Mutating a minibinder against a Bacteroidia acetyltransferase

Target sequence: MVRYVKNAALDVFQTRQLRLMIDAHKVHEVPVTVGMIDLFDFDPFHNRAGLGIMVNQEWRGRGVAASALKLFMSYAFSTLGLHQLYCHISESNTASIKLFESAGFTLVGVKQEWLKTSKGYEDELMFQCFRPSSR

Starting binder, 76 residues: MTDEEFERLAAEYARARADDPDVAGVAAVGILLEDGTLLVVLFPMPPEEARELAEELRRSDGRVRYIDPPPRRLRR

The two are predicted to dock like this:
């Protein structure tokens, strides 16, 4: 555990994945883990990676996901040198769609009936965001 | 918000997590949310690299600061 956490960023070029934990702390309270950010399918040749973010239900609607996403995108573009990030979002996940669109992601395509649900099938949307050009 | 307010919350966070092997010695970047919550993202990288990252992030979001990890306990 300790070695894994200590070396995770240095190992992303080998493992092709990375998970960052999101903690929250209020004055005089015990810190809690409230979510995580996953980077997956890291490709250092094409300089791209997939991205996912999860925030515990009781912490949603408080700016946690948006703030953490902004931090991670800066890390991914500047430190990891990525050209672009992408994500896959169910068509029914309206909150995630809004989150990623507000962060600058745009729709790339639709995988029709990609996800089996209890109510049938629904589409999976693919979004992407490019590294901002320097000014 | 003042740098003193951020530093106070960050120091409290670091002390509360000092004995957690998943946090001790791990660089972190923090944001103070509007409701007074310190949001902390743990970046598994050397502290000096995390400081540079936090400085870069602070240019685009002035709420961002580096958080010094508590030192790891070492046998002498």

The site includes a target strand (L20 to H25), the following loop, and a helical face running from V64 to S78. The binder's second strand pairs with the target strand, its first helix lies by the loop, and its sheet and second helix meet the helical face. Every structure and binding outcome here is computed, and nothing is measured.

Mutations are always in the binder, and the residues they contact are the target's. Each variant is made from, and compared with, the running best, initially the starting binder.

Problem. Consider L39K, on the second strand, where leucine rests against target I22 and V64. Does it raise, lower, or preserve predicted binding?

Solution. It lowers it sharply. No reliable complex emerges, so the new contacts are unknown. Burying a charge among hydrophobic side chains is the likely cost.

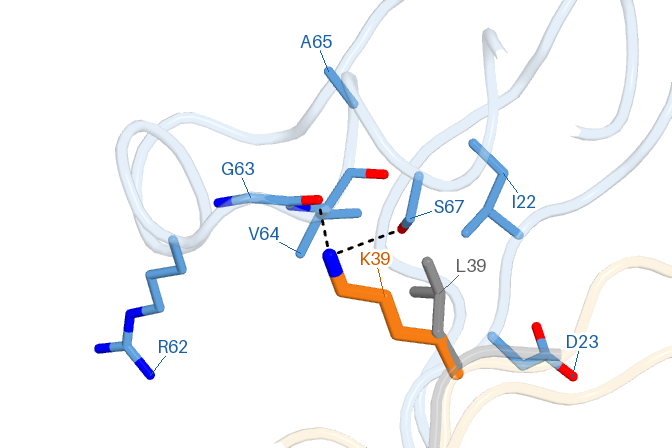
L39K near target I22 and V64, with the old side chain gray, the new one orange and target residues blue. The close-ups each come from a single predicted structure, whose polar contacts are dashed; the text goes by what most predictions agree on, which may be fewer bonds.

Problem. First-helix Y13 hydrogen-bonds to target D23 and lies against H25 and P31; second-helix E56 grazes S78. Is predicted binding better after Y13T and E56G, or not?

Solution. Not; it's worse. T13 reaches only H25, with a hydrogen bond, G56 has no lasting contact, and binder E12 and R17 lose some contacts. Losing the ring may loosen the first helix, though glycine could also destabilize the second.

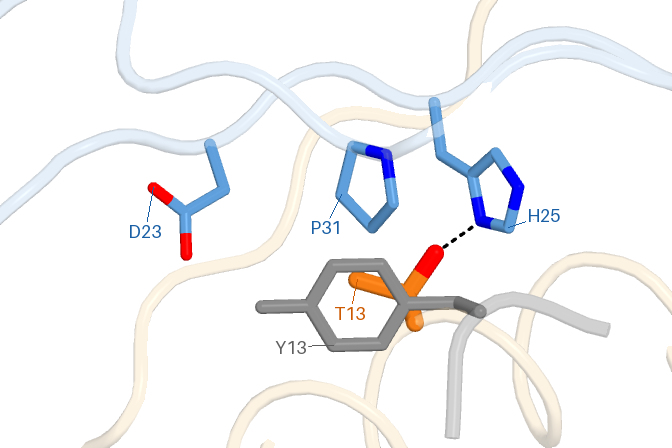
Y13T with target D23, H25 and P31.

Problem. First-helix L9 touches target V27. If we make L9Y, do we lose predicted affinity?

Solution. No, it is about the same. Tyrosine also touches V27, and binder R63 gains a hydrogen bond to S67. The spot seems to have room for a ring without rewarding it.

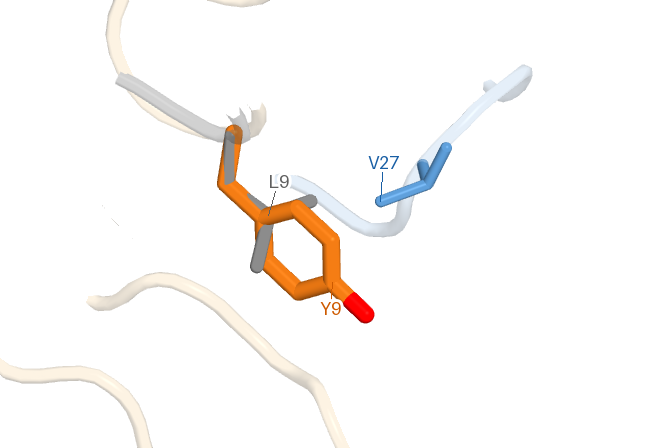
L9Y beside target V27.

Problem. First-helix R17 forms a salt bridge with target D23 and touches P31, second-strand L38 shares a backbone hydrogen bond with H25, and E56 grazes S78. What's the predicted binding verdict on R17Q, L38S and E56V?

Solution. Unfavorable: much weaker in the model. S38 keeps the backbone bond, but Q17 and V56 hold no steady contact. The binder shifts, and its L9 and E12 lose contacts with V27 and H25, respectively. The missing salt bridge is a plausible cause, though not isolated.

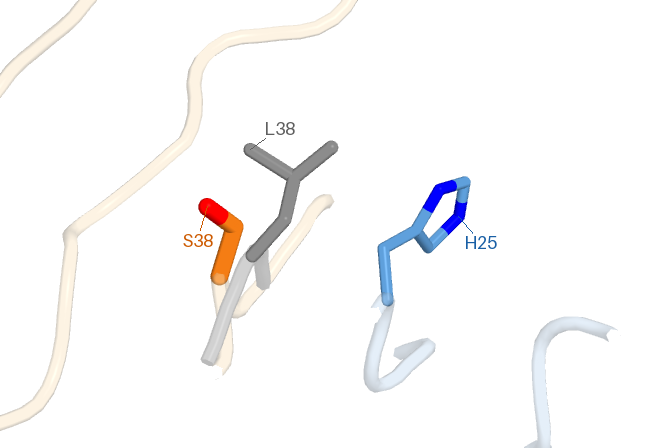
L38S beside target H25.

Problem. Consider V41K, on the second strand, where valine sits against target L20 and L71. Does it raise, lower, or preserve predicted binding?

Solution. It lowers it greatly. Lysine keeps those partners and reaches target I22 and I37, while binder F43 loses L20. These neighbors are all hydrophobic, so the added reach probably cannot pay for burying a charge.

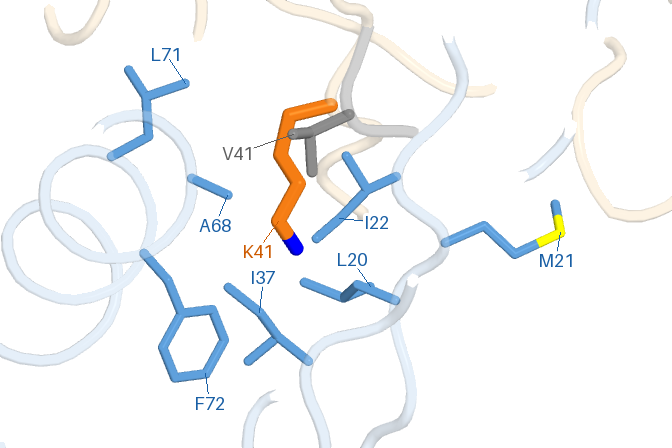
V41K among target L20, I22, I37 and L71.

Problem. On the second strand, L39 touches target I22 and V64, and F43 touches L20 and Y75. Is predicted binding better after L39N and F43Y, or not?

Solution. No, it's worse. N39 loses I22 but hydrogen-bonds to S67 and the V64 backbone. Y43 keeps its partners and bonds to the L71 backbone. Either polar group may cost more in shed water than its bonds repay.

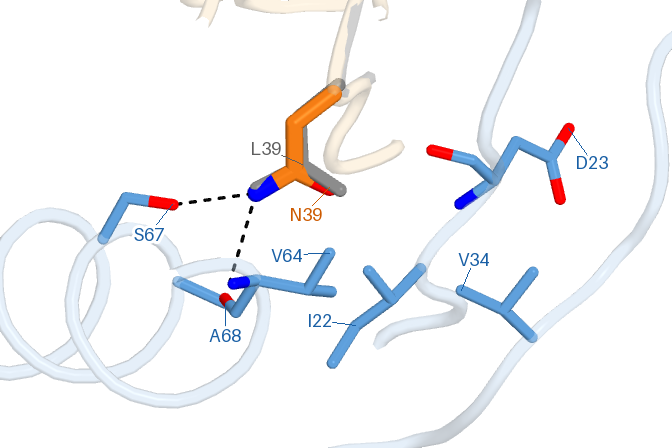
L39N with target I22, V64 and S67.

Problem. Second-strand L42 shares a backbone hydrogen bond with target M21. If we make L42V, do we lose predicted affinity?

Solution. No, it is essentially kept. V42 only brushes L20 and M21, and the bond no longer shows. This end of the strand pairing may contribute little.

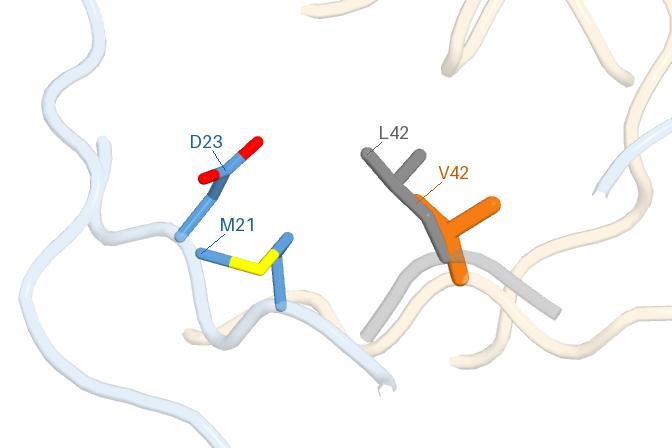
L42V near target M21 and D23.

Problem. First-strand L33 lightly touches target R62, V64 and S67, while L42 bonds to the M21 backbone. What's the predicted binding verdict on L33V with L42M?

Solution. Indifferent: no real change is predicted. Both new residues merely skim the target. Binder L39 trades I22 for A24, R17 loses P31, and P44 loses L20. Neither leucine appears essential.

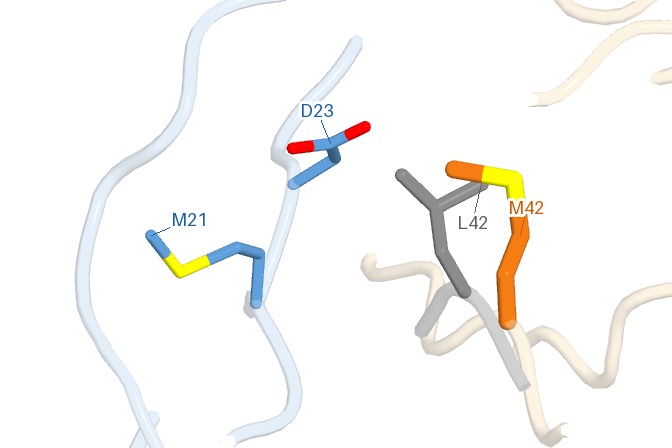
L42M near target M21 and D23.

Problem. Consider I31L with L39V. First-strand I31 meets target S67 and L71, and L39 meets I22 and V64. Does the pair raise, lower, or preserve predicted binding?

Solution. It raises it, and both mutations enter the running best. L31 keeps the same partners, while V39 touches V64, S67 and A68. Binder L9 gains H25 and L33 gains G63, though T37 loosens from A24 and W59. Compact, strand-favoring valine may seat the sheet better against the target helix, but the credit belongs to the pair.

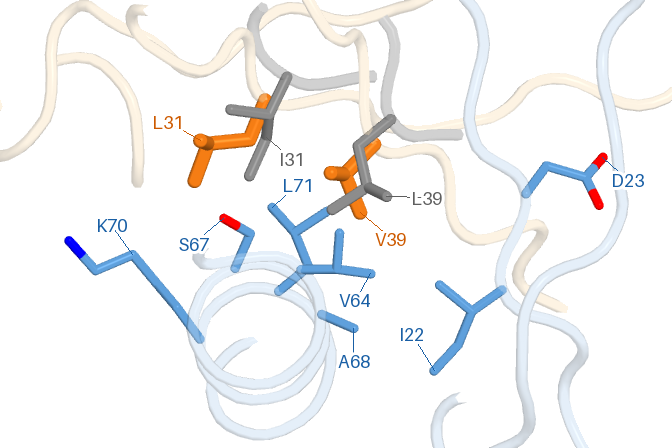
L39V and I31L with target I22, V64, S67, A68 and L71.

Problem. Second-helix L57 lies against target L71 and S74. Is predicted binding better after L57I, or not?

Solution. Better, yes, and L57I is carried forward. Isoleucine has the same partners, and binder E56 now hydrogen-bonds to S78. The different branching may subtly adjust how the helices meet.

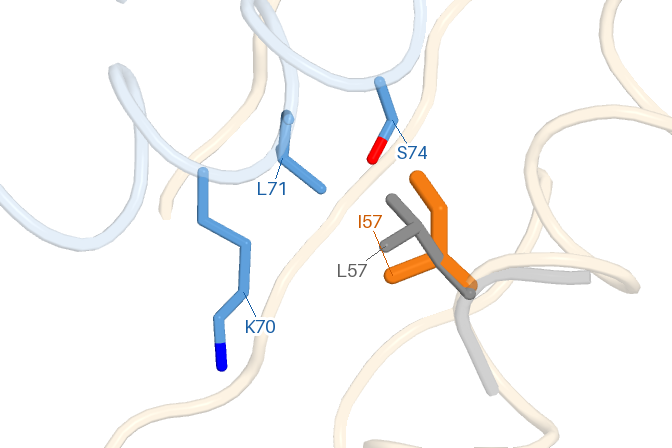
L57I with target K70, L71 and S74.

Problem. Second-strand T37 now skims target A24 to K26, W59 and R62, while F43 nestles among L20, L71, F72 and Y75. If we make T37Y and F43I, do we lose predicted affinity?

Solution. Yes, it falls steeply. Y37 presses on A24 to K26 and W59 and hydrogen-bonds to E29, but I43 retains only Y75. Binder L33, L38 and V39 also lose contacts. An underfilled pocket at 43, crowding at 37, or both could be responsible.

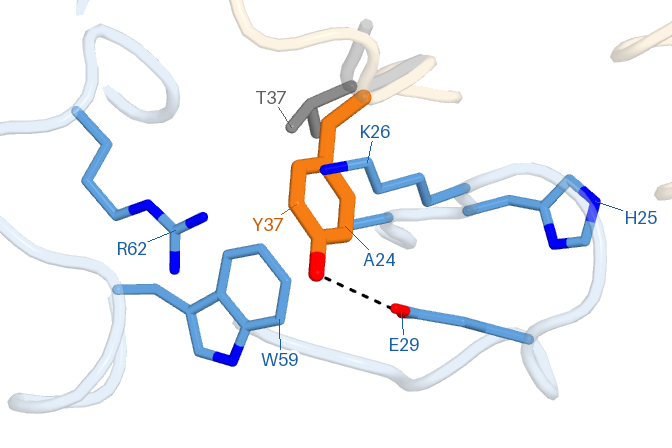
T37Y with target A24, H25, K26, E29 and W59.

Problem. V39 touches target V64 and S67, V41 touches L20, A68 and L71, and loop residue D68 of the binder has no stable contact. What's the predicted binding verdict on V39I, V41F and D68N?

Solution. Unfavorable: far weaker in the model. I39 meets A24, W59 and V64, F41 trades L20 for I22 and S67, and N68 stays clear. Binder L31, L33 and L38 lose contacts. Enlarging neighboring inward-facing side chains may overfill the interface, hydrophobic though they are.

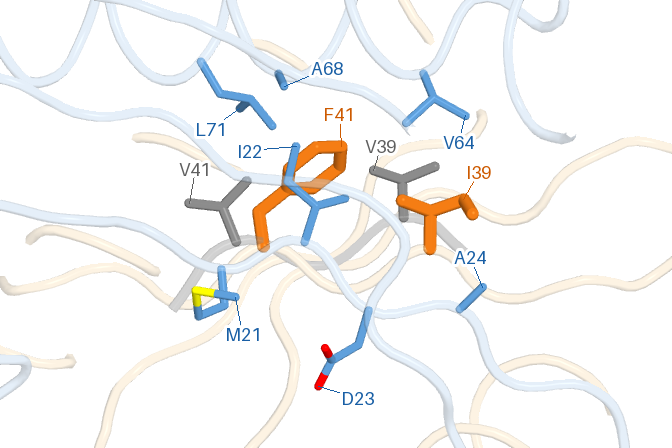
V41F and V39I with target I22, A24, V64, A68 and L71.

Problem. Consider D22F, in a binder loop with no lasting target contact. Does it raise, lower, or preserve predicted binding?

Solution. It preserves it. Phenylalanine finds no steady partner either, which probably explains why so large a chemical change matters so little.

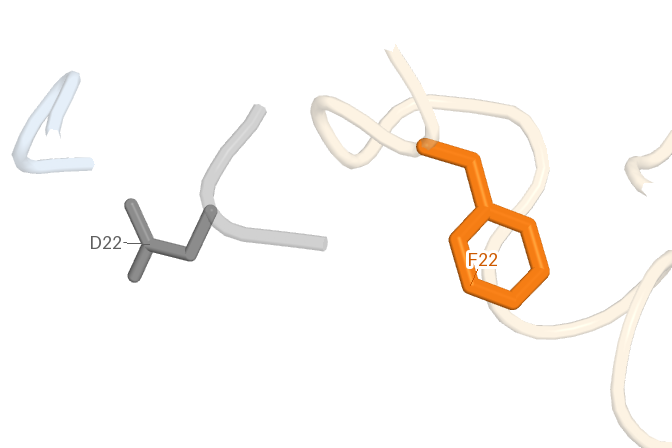
D22F, with the old binder laid onto the new pose and no target residue close enough to draw.

Problem. First-helix E12 hydrogen-bonds to target H25 and H28 and touches V27. L38 lies against H25, and L38 and V40 make backbone bonds to H25 and D23, respectively. Is predicted binding better after E12I, L38Y and V40A, or not?

Solution. Not; it's worse. Y38 and A40 retain the old contacts, but I12 holds none, and binder V29 loses L71. Isoleucine cannot accept hydrogen bonds from histidines, making E12I the likeliest cause, though it is not tested alone.

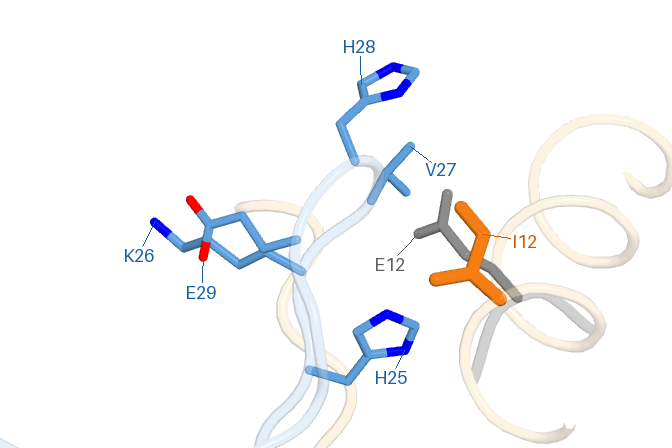
E12I beside target H25, V27 and H28.

Problem. L33 now rests against target G63. If we make L33F, do we lose predicted affinity?

Solution. Yes, a great deal. The ring touches G63, V64 and S67, but binder V39 loses S67 and E56 loses its bond to S78. Since the smaller valine is tolerated in an earlier variant, the ring probably wedges the surfaces out of position.

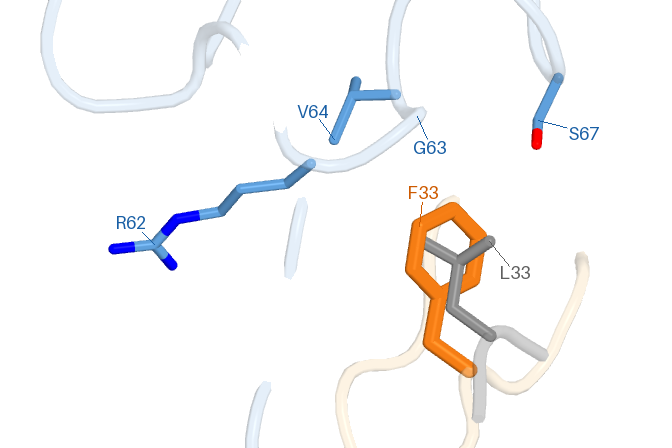
L33F with target G63, V64 and S67.

Problem. L9 now touches target H25, K26 and V27. Y13 bonds to D23 and lies against H25 and P31, and binder loop residue V26 grazes K6. What's the predicted binding verdict on L9I, Y13W and V26F?

Solution. Favorable: stronger in the model, and all three join the running best. I9 keeps its partners, W13 still bonds to D23 and covers H25 and P31, and F26 has no steady contact. Binder R17 gains a hydrogen bond to target T33. Tryptophan's broader ring and donor nitrogen may suit this spot, but no single mutation can be credited.

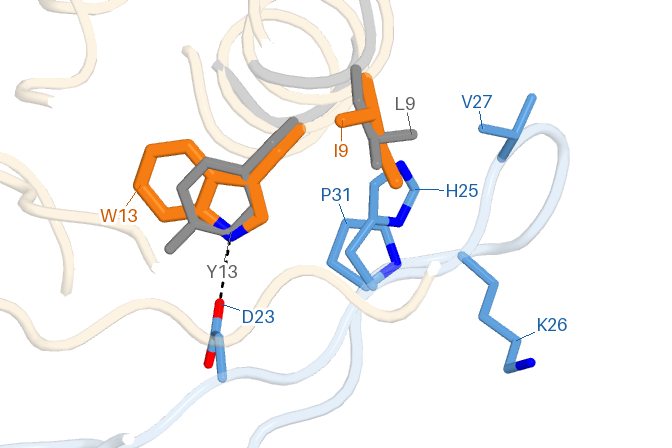
Y13W and L9I with target D23, H25, K26, V27 and P31.

Problem. Consider R17Q, L53V and V64E. R17 bonds to target D23 and T33, second-helix L53 touches S74 and Y75, and the binder's third-strand V64 touches L71. Do they raise, lower, or preserve predicted binding?

Solution. They lower it severely. Q17 only brushes P31, and V53 loses Y75. E64 gains a salt bridge to K70 and a hydrogen bond to S67, but puts charge beside hydrophobic L71. Binder W13 loses its D23 bond, and I9 loses H25 and K26. The first helix may need arginine as an anchor, though all three mutations could contribute.

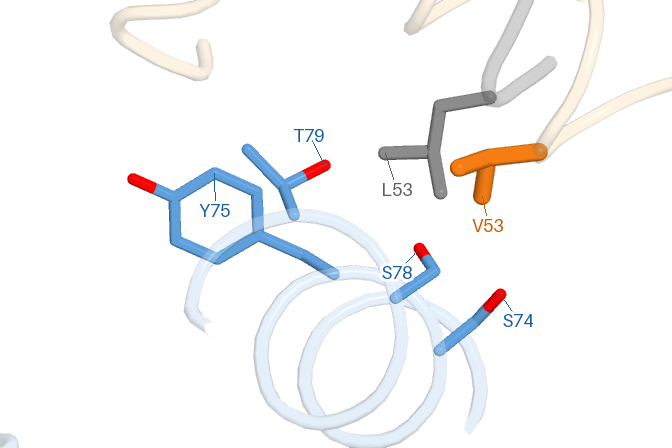
L53V with target S74, Y75, S78 and T79.

The overall best carries L9I, Y13W, V26F, I31L, L39V and L57I. It has a confidently modelled interface and is predicted to bind far better than the start.

Final binder: MTDEEFERIAAEWARARADDPDVAGFAAVGLLLEDGTLVVVLFPMPPEEARELAEEIRRSDGRVRYIDPPPRRLRR

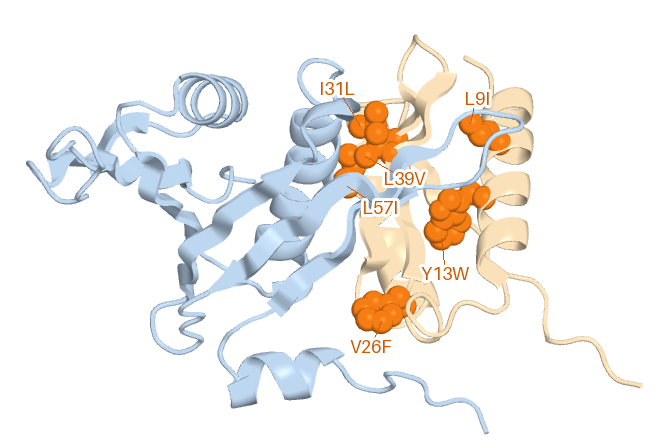
The final complex, with the target pale blue, the binder pale orange and side chains that differ from the start as orange spheres.

The predictions favor a binder whose strand pairs with target M21 to H25 and presents a snug hydrophobic face: valines at binder 39 and 41, and phenylalanine at 43 among target L20, L71, F72 and Y75. Aliphatic side chains at binder 31, 53, 57 and 64 cover the target helix, with isoleucine preferred to leucine at 57.

On the first helix, they favor glutamate at 12 for target H25 and H28, a hydrogen-bonding aromatic at 13, and arginine at 17 for D23, although that evidence comes from combined mutations. Binder positions 9, 22 and 42 tolerate the substitutions tried.

The predictions disfavor lysine at binder 39 or 41 and a bulky ring at 33, and less certainly polar groups or extra bulk along the buried strand face. Added contacts or hydrogen bonds alone do not improve modelled binding; what seems to count is whether a side chain fits its surroundings without displacing its neighbors.